An antibody Fv against an X8 domain-containing protein

The surface this antibody covered on its target, an X8 domain-containing protein from flowering plants (Magnoliopsida), was a patchwork of helices, a short strand and the loops around them. The structures and the effects on binding described here all came from computation, and none was measured.

Target sequence: MANKAALALPLWLLLLSFTSETLLMVHGQEQKTWCVAKPSTEAAALQGILDYACSQVDCSIMEKGCPCSLPDNLINRASIAMNLYYQANGRNRWNCIFRNSALVVVTDPSYGKCIYA

Starting design: VH: QVQLVESGGGVVRPGRSLRLSCAASGFTFSDYDMNWVRQAPGKGLEWVAYITSLINSKYYRDSVKGRFTISRDDSKNTLYLQMNSLRTEDTAVYYCARTPTTGWGPSPNDYAMDVWGLGTTVTVSS VL: DIVMTQSPLSLSVTPGEPASISCRSSQSPDPDVLEFYVDWYLQKPGHSPQLLIYLDEFRASGVPDRFSGSGSGTEYTLKISRVEAEDVGVYYCMQNSDYPYTFGQGTKLEIK

Folding the sequences together gives this model.
Amino acid sequence: MANKAALALPLWLLLLSFTSETLLMVHGQEQKTWCVAKPSTEAAALQGILDYACSQVDCSIMEKGCPCSLPDNLINRASIAMNLYYQANGRNRWNCIFRNSALVVVTDPSYGKCIYA
Amino acid sequence: QVQLVESGGGVVRPGRSLRLSCAASGFTFSDYDMNWVRQAPGKGLEWVAYITSLINSKYYRDSVKGRFTISRDDSKNTLYLQMNSLRTEDTAVYYCARTPTTGWGPSPNDYAMDVWGLGTTVTVSS
Amino acid sequence: DIVMTQSPLSLSVTPGEPASISCRSSQSPDPDVLEFYVDWYLQKPGHSPQLLIYLDEFRASGVPDRFSGSGSGTEYTLKISRVEAEDVGVYYCMQNSDYPYTFGQGTKLEIK
Repeated sequence: MANKAALALPLWLLLLSFTSETLLMVHGQEQKTWCVAKPSTEAAALQGILDYACSQVDCSIMEKGCPCSLPDNLINRASIAMNLYYQANGRNRWNCIFRNSALVVVTDPSYGKCIYA
Repeated sequence: QVQLVESGGGVVRPGRSLRLSCAASGFTFSDYDMNWVRQAPGKGLEWVAYITSLINSKYYRDSVKGRFTISRDDSKNTLYLQMNSLRTEDTAVYYCARTPTTGWGPSPNDYAMDVWGLGTTVTVSS
Repeated sequence: DIVMTQSPLSLSVTPGEPASISCRSSQSPDPDVLEFYVDWYLQKPGHSPQLLIYLDEFRASGVPDRFSGSGSGTEYTLKISRVEAEDVGVYYCMQNSDYPYTFGQGTKLEIK
């Protein structure tokens, strides 16, 4: 994946690359995270967040006939939209702070044919 | 100048009620979530209640649920705390504090209480 | 409720020397949930609290760069690289990740 160019580099750069990638993978870049809605979030907040996120990123995966269009309920749609936004902005800690309405999770929330980004 | 000024404190007996107000000026009040935080004499800070700007969602610490009601009137730039069934352990200086929000989007500084009021003193004693 | 425990509760520092205040939460995050957020406030004598650090690490507007925050999991730290006379007061950490939001007990910083 990231290390296919190693044969073109000097040996000490390869050693630095190994140690840096290993440390990053151990410390935080290796474990993928997702942003999902808290189950207790009020409908008005879910709607506001959904509208905001989809104004900033491509939410076409939730259009009718697309993989994430069902179930057609607000919490599901808001969760997918929050995560699209979170992933698009590099998974920074604050990109999942939707007025305390979301959680950063480590378990893939994908379901059926809906693959969370 | 950004300013929050609390009022409505006083001395009351247990079981009585008080209504605190927090007058806001120098900023667009509707752009901010609002908090009440209290400090008992000689003690630390204790978060009491929170109200959001957009849909007025309300959150309370357990010890005040059912007795206190947070509310806001954006047309008057005023935050309120209705305190019913007051107890001696509610004795404190009460601060209001604002938390900036950028609409529905996330922001690093959206959860911080960046400006605090001067405080108003509530004393509940027999 | 999440209990935030500060250490030390009192600190006496010679001007120009560093200071460090720690804050430990009573609960680890759910293993599926990674984010826990801590803010730091200073209450100078006779004044209302003021924001120093938010989201563990970001300085509020007007806060000198000698203040820094860090932490993860259950351990959070506020550091002052060179203490000045104006830094006297009580420092509070606060978690705002789960309701009810909770403060630490406070750390009183004094000048020797």

Numbering is sequential along each chain and follows no antibody scheme. Binder residues are marked VH or VL, and the rest belong to the target.

At the start, CDR-H3 lay across the helical region around Tyr52 and Trp94 and reached Arg99 in a nearby loop. CDR-L1 ran alongside the stretch from Leu103 to Thr107, while CDR-L2 met Arg93 and Trp94. Each trial made one mutation in the running best and was judged against it.

The first trial put valine in place of VH Thr101 in CDR-H3, and predicted binding stayed put. Threonine had both packed against Arg99 and hydrogen bonded to it. Valine, similar in shape but without a hydroxyl, kept only the packing. VH Ser53 picked up a hydrogen bond to Arg99, which may have compensated. The starting design remained the running best.

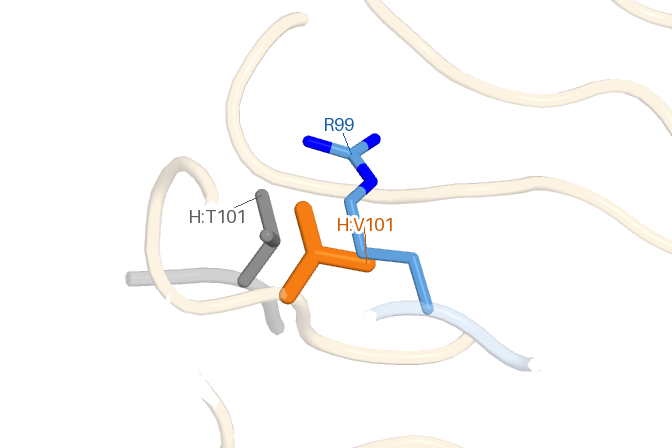
Valine (orange) in place of VH Thr101 (gray), with target Arg99 in blue. Here and below, any dashes link polar atoms that lie close in one sampled model; only those that persist from model to model count as bonds in the text.

With arginine in place of VH Gly105 in CDR-H3, the hold on the target was predicted to strengthen. Glycine had only grazed Tyr52, whereas arginine lay against it. A long side chain with a flat, positively charged end suits an aromatic ring, and this apparently outweighed the loss of a hydrogen bond from VL Tyr37 to the Arg93 backbone. This variant became the running best.

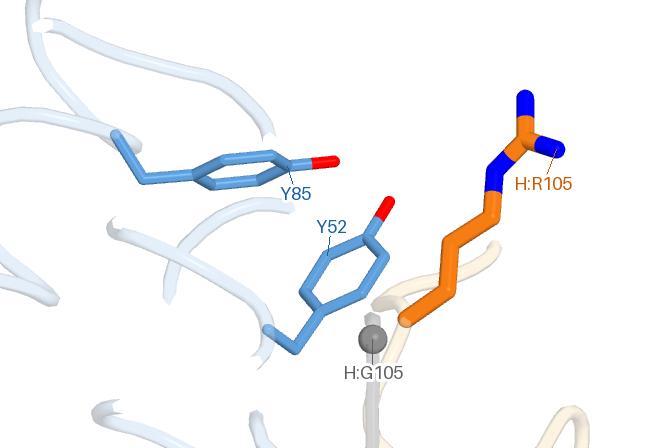
Arginine in place of VH Gly105, with target Tyr52 and Tyr85.

Valine in place of VL Ser97 in CDR-L3 left the modelled binder neither more nor less potent. Serine had made glancing contact with Lys38 and Asn100, and valine formed hydrogen bonds to both. These came from its backbone, however, so the new side chain probably offered little of its own. Serine stayed.

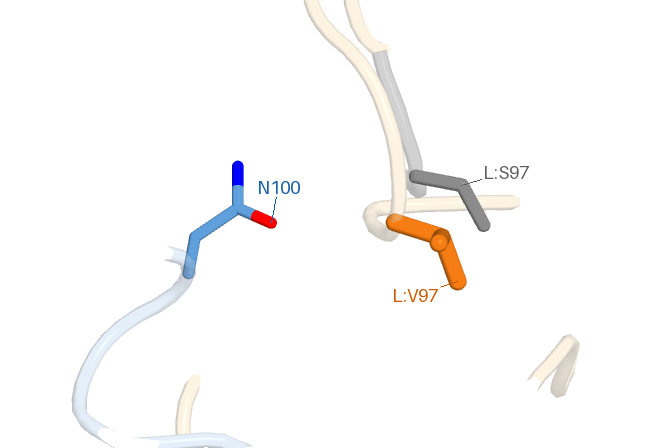
Valine in place of VL Ser97, with target Asn100.

For the variant with glycine in place of VH Ser57 in CDR-H2, computed affinity held steady. Removing the side chain cost a hydrogen bond to Glu42, while VL Tyr37 regained its bond to the Arg93 backbone. Either the changes offset each other or the Glu42 bond was worth little. The running best was unchanged.

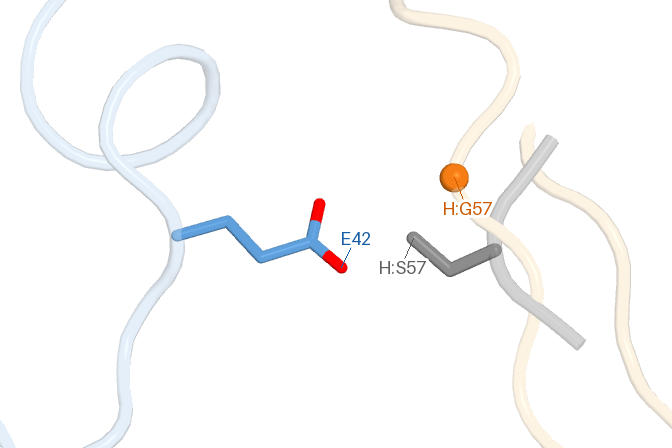
Glycine in place of VH Ser57, with target Glu42.

I'd call asparagine in place of VL Glu35 in CDR-L1 a predicted winner for binding. Glutamate had rested against Arg93 and Val104 and formed a salt bridge with the arginine. Asparagine gave up Arg93, hydrogen bonded to the backbone of Ala102 and Val104, and nestled against Leu103 and Val104. Its short amide can both donate and accept hydrogen bonds, a likely reason it suited the strand. VH Tyr111 lost its contacts with Arg99, but the mutation was carried forward alongside VH Arg105.

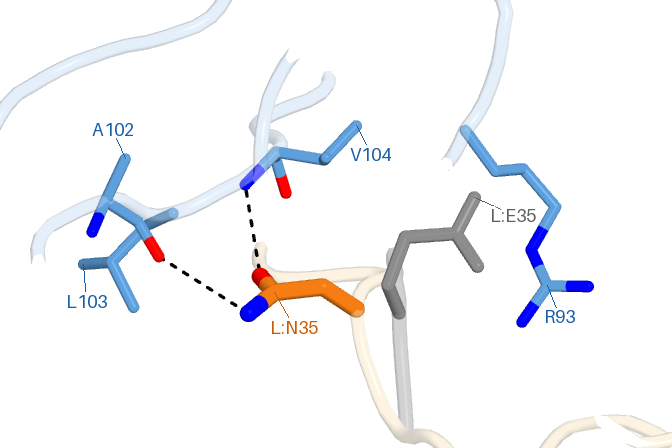
Asparagine in place of VL Glu35, with target Arg93, Ala102, Leu103 and Val104.

With aspartate in place of VL Glu57 in CDR-L2, predicted binding did not budge. Both acids formed a salt bridge with Arg93, so shortening the side chain by one carbon seemed to matter little. Glutamate was retained.

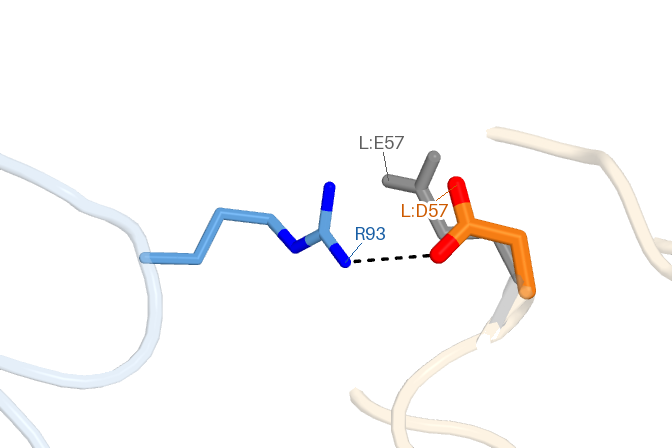
Aspartate in place of VL Glu57, with target Arg93.

When aspartate was put in place of VH Thr101, binding was expected to persist unchanged. A salt bridge to Arg99 replaced threonine's hydrogen bond and packing. Nearby, VH Asp110 settled against Ile97, VH Tyr111 traded Ile97 for Arg99, and VL Tyr37 came away from Arg93. Since Arg99 already had an acidic partner in VH Asp33, a second may have added little. Threonine stayed in the running best.

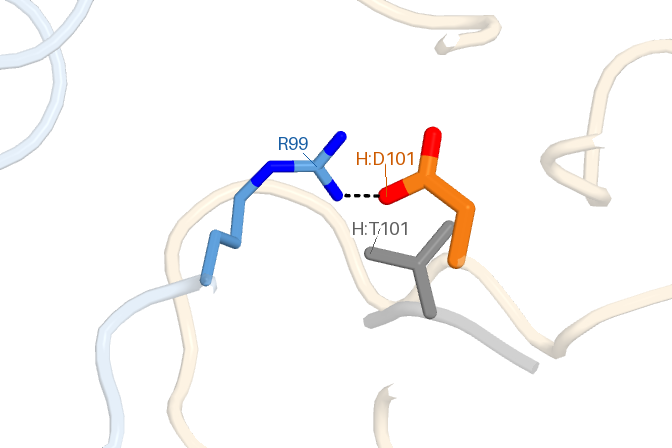
Aspartate in place of VH Thr101, with target Arg99.

Methionine in place of VH Trp104 in CDR-H3 rendered the binder less potent in the prediction. Tryptophan had covered Ala45, Gly48, Ile49 and Tyr52 along a helix, as well as Arg99. Methionine reached only Gly48 and Tyr52. VH Leu54 also lost contact with Arg99, although VH Ser53 gained a hydrogen bond to it. The small helix residues probably left a broad space that an indole ring filled better than a slender chain. The mutation was dropped.

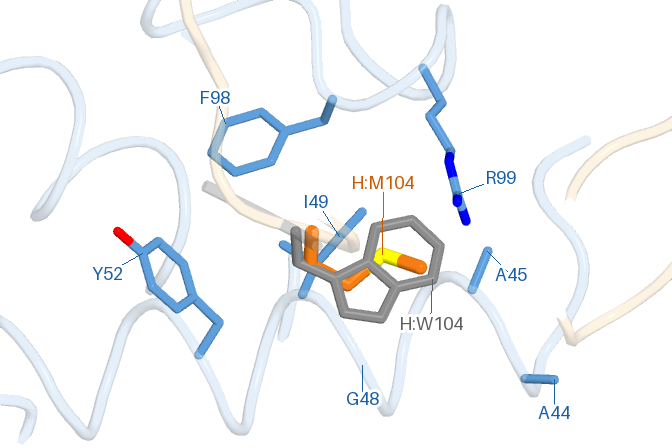
Methionine in place of VH Trp104, with target residues including Ala45, Gly48, Ile49, Tyr52 and Arg99.

For the variant with glutamine in place of VL Leu55 in CDR-L2, modelled affinity declined. Leucine had sat against Trp94, but glutamine merely brushed Arg93, Trp94 and Ile97, and VL Phe58 lost its own contact with Trp94. A polar amide was presumably a poor partner for that largely nonpolar ring. Leucine was kept.

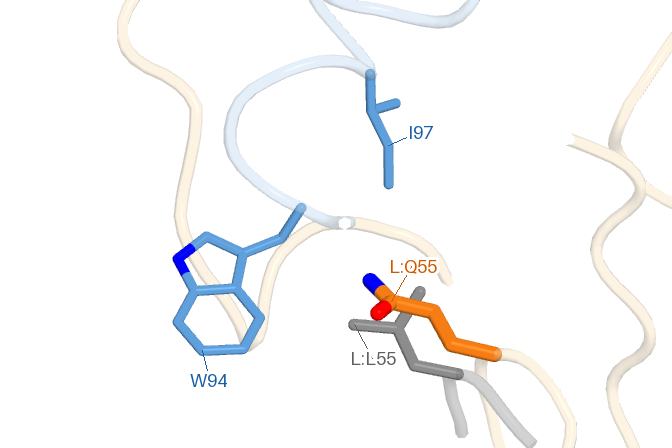
Glutamine in place of VL Leu55, with target Trp94 and Ile97.

I'd call isoleucine in place of VH Arg105 a predicted loser for binding. It still met Tyr52, but VH Trp104 no longer did. Arg99 lost its packing with VH Leu54 and its hydrogen bond to the VH Gly103 backbone, gaining one to the VH Ser53 backbone. Branching close to the main chain may have disturbed how the loop sat. The running best kept arginine.

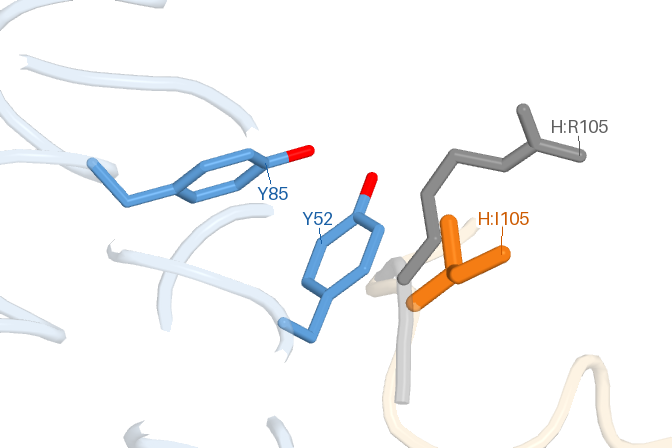
Isoleucine in place of VH Arg105, with target Tyr52 and Tyr85.

With leucine in place of VH Tyr111 in CDR-H3, predicted binding went up sharply. By this stage tyrosine packed only against Ile97, whereas leucine fitted against both Ile97 and Asn100. Elsewhere, VL Tyr37 lost its packing with Arg93. A compact aliphatic side chain may have suited the space better than a ring, though the contacts alone hardly explained so large a gain. This variant became the running best.

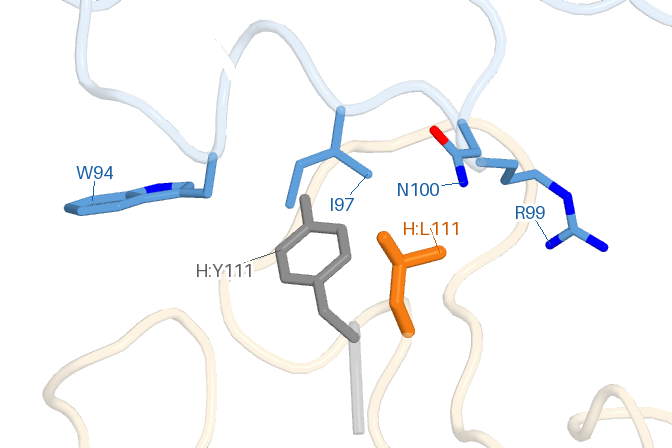
Leucine in place of VH Tyr111, with target Trp94, Ile97, Arg99 and Asn100.

When tyrosine was put in place of VH Arg105, the hold on the target was predicted to weaken. Both side chains lay against Tyr52, so the contacts gave no explanation. Taken with the isoleucine trial, the result suggested that arginine's charge or flexible reach mattered beyond simply touching the ring. Arginine stayed.

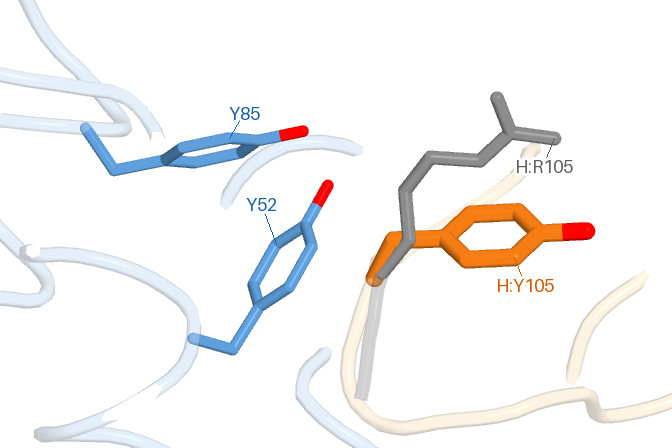
Tyrosine in place of VH Arg105, with target Tyr52 and Tyr85.

Phenylalanine in place of VH Leu111 made the modelled binder less potent. It kept the contact with Ile97 but lost Asn100, and VL Leu55 stopped packing against Arg93. Both aromatic residues tried here trailed leucine, which pointed to the ring's size or shape as a problem even without the hydroxyl. Leucine was retained.

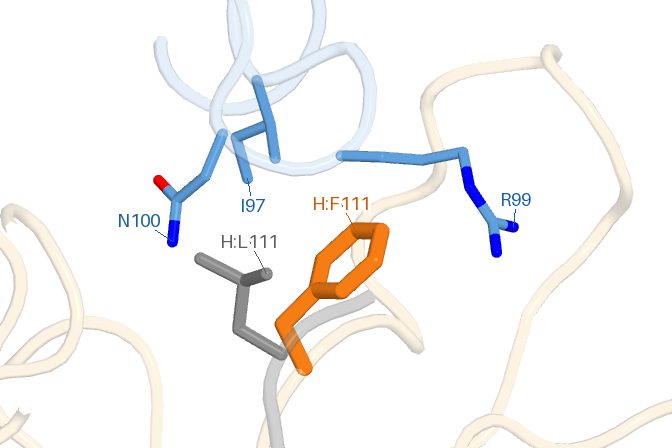
Phenylalanine in place of VH Leu111, with target Ile97, Arg99 and Asn100.

For the variant with histidine in place of VH Pro106 in CDR-H3, computed affinity declined steeply. Proline had tucked against Tyr85, Asn95 and Phe98. Histidine exchanged Asn95 for Trp94 and added a hydrogen bond to the Phe98 backbone, while VH Trp104 gained contact with Phe98. The contacts did not account for the fall. My inference is that proline's small, rigid ring fitted this spot and held the loop in shape. The mutation was dropped.

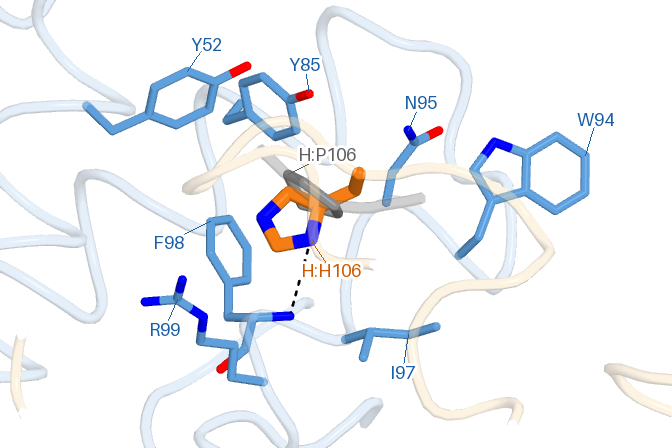
Histidine in place of VH Pro106, with target residues including Tyr85, Trp94, Asn95 and Phe98.

The best design of the series carried arginine in place of VH Gly105, asparagine in place of VL Glu35 and leucine in place of VH Tyr111. It was predicted to bind far better than the start, and its interface was modelled with confidence.

Final design: VH: QVQLVESGGGVVRPGRSLRLSCAASGFTFSDYDMNWVRQAPGKGLEWVAYITSLINSKYYRDSVKGRFTISRDDSKNTLYLQMNSLRTEDTAVYYCARTPTTGWRPSPNDLAMDVWGLGTTVTVSS VL: DIVMTQSPLSLSVTPGEPASISCRSSQSPDPDVLNFYVDWYLQKPGHSPQLLIYLDEFRASGVPDRFSGSGSGTEYTLKISRVEAEDVGVYYCMQNSDYPYTFGQGTKLEIK

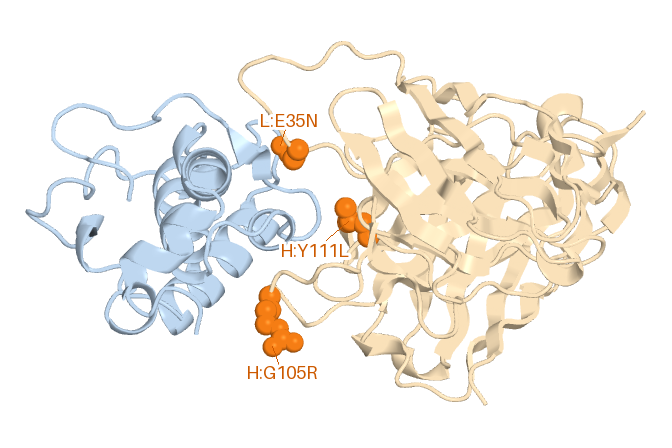
The whole final complex, with the target pale blue, the binder pale orange and the side chains that differ from the start as orange spheres.

For this target, the predictions favored a closely fitted CDR-H3: a broad tryptophan at VH 104 against the helix, arginine at VH 105 on Tyr52, proline at VH 106 beside Tyr85 and Phe98, and a compact leucine at VH 111 against Ile97 and Asn100. They also favored a short amide at VL 35 to bond with the strand's backbone and a nonpolar leucine at VL 55 beside Trp94. VH Asp33 and VL Asp56 supplied salt bridges to Arg99 and Arg93, though neither was varied, while VH 57, VH 101, VL 57 and VL 97 tolerated the mutations tried. The predictions argued against methionine at VH 104, glycine, isoleucine or tyrosine at VH 105, tyrosine or phenylalanine at VH 111, glutamate at VL 35, glutamine at VL 55 and, especially, histidine at VH 106.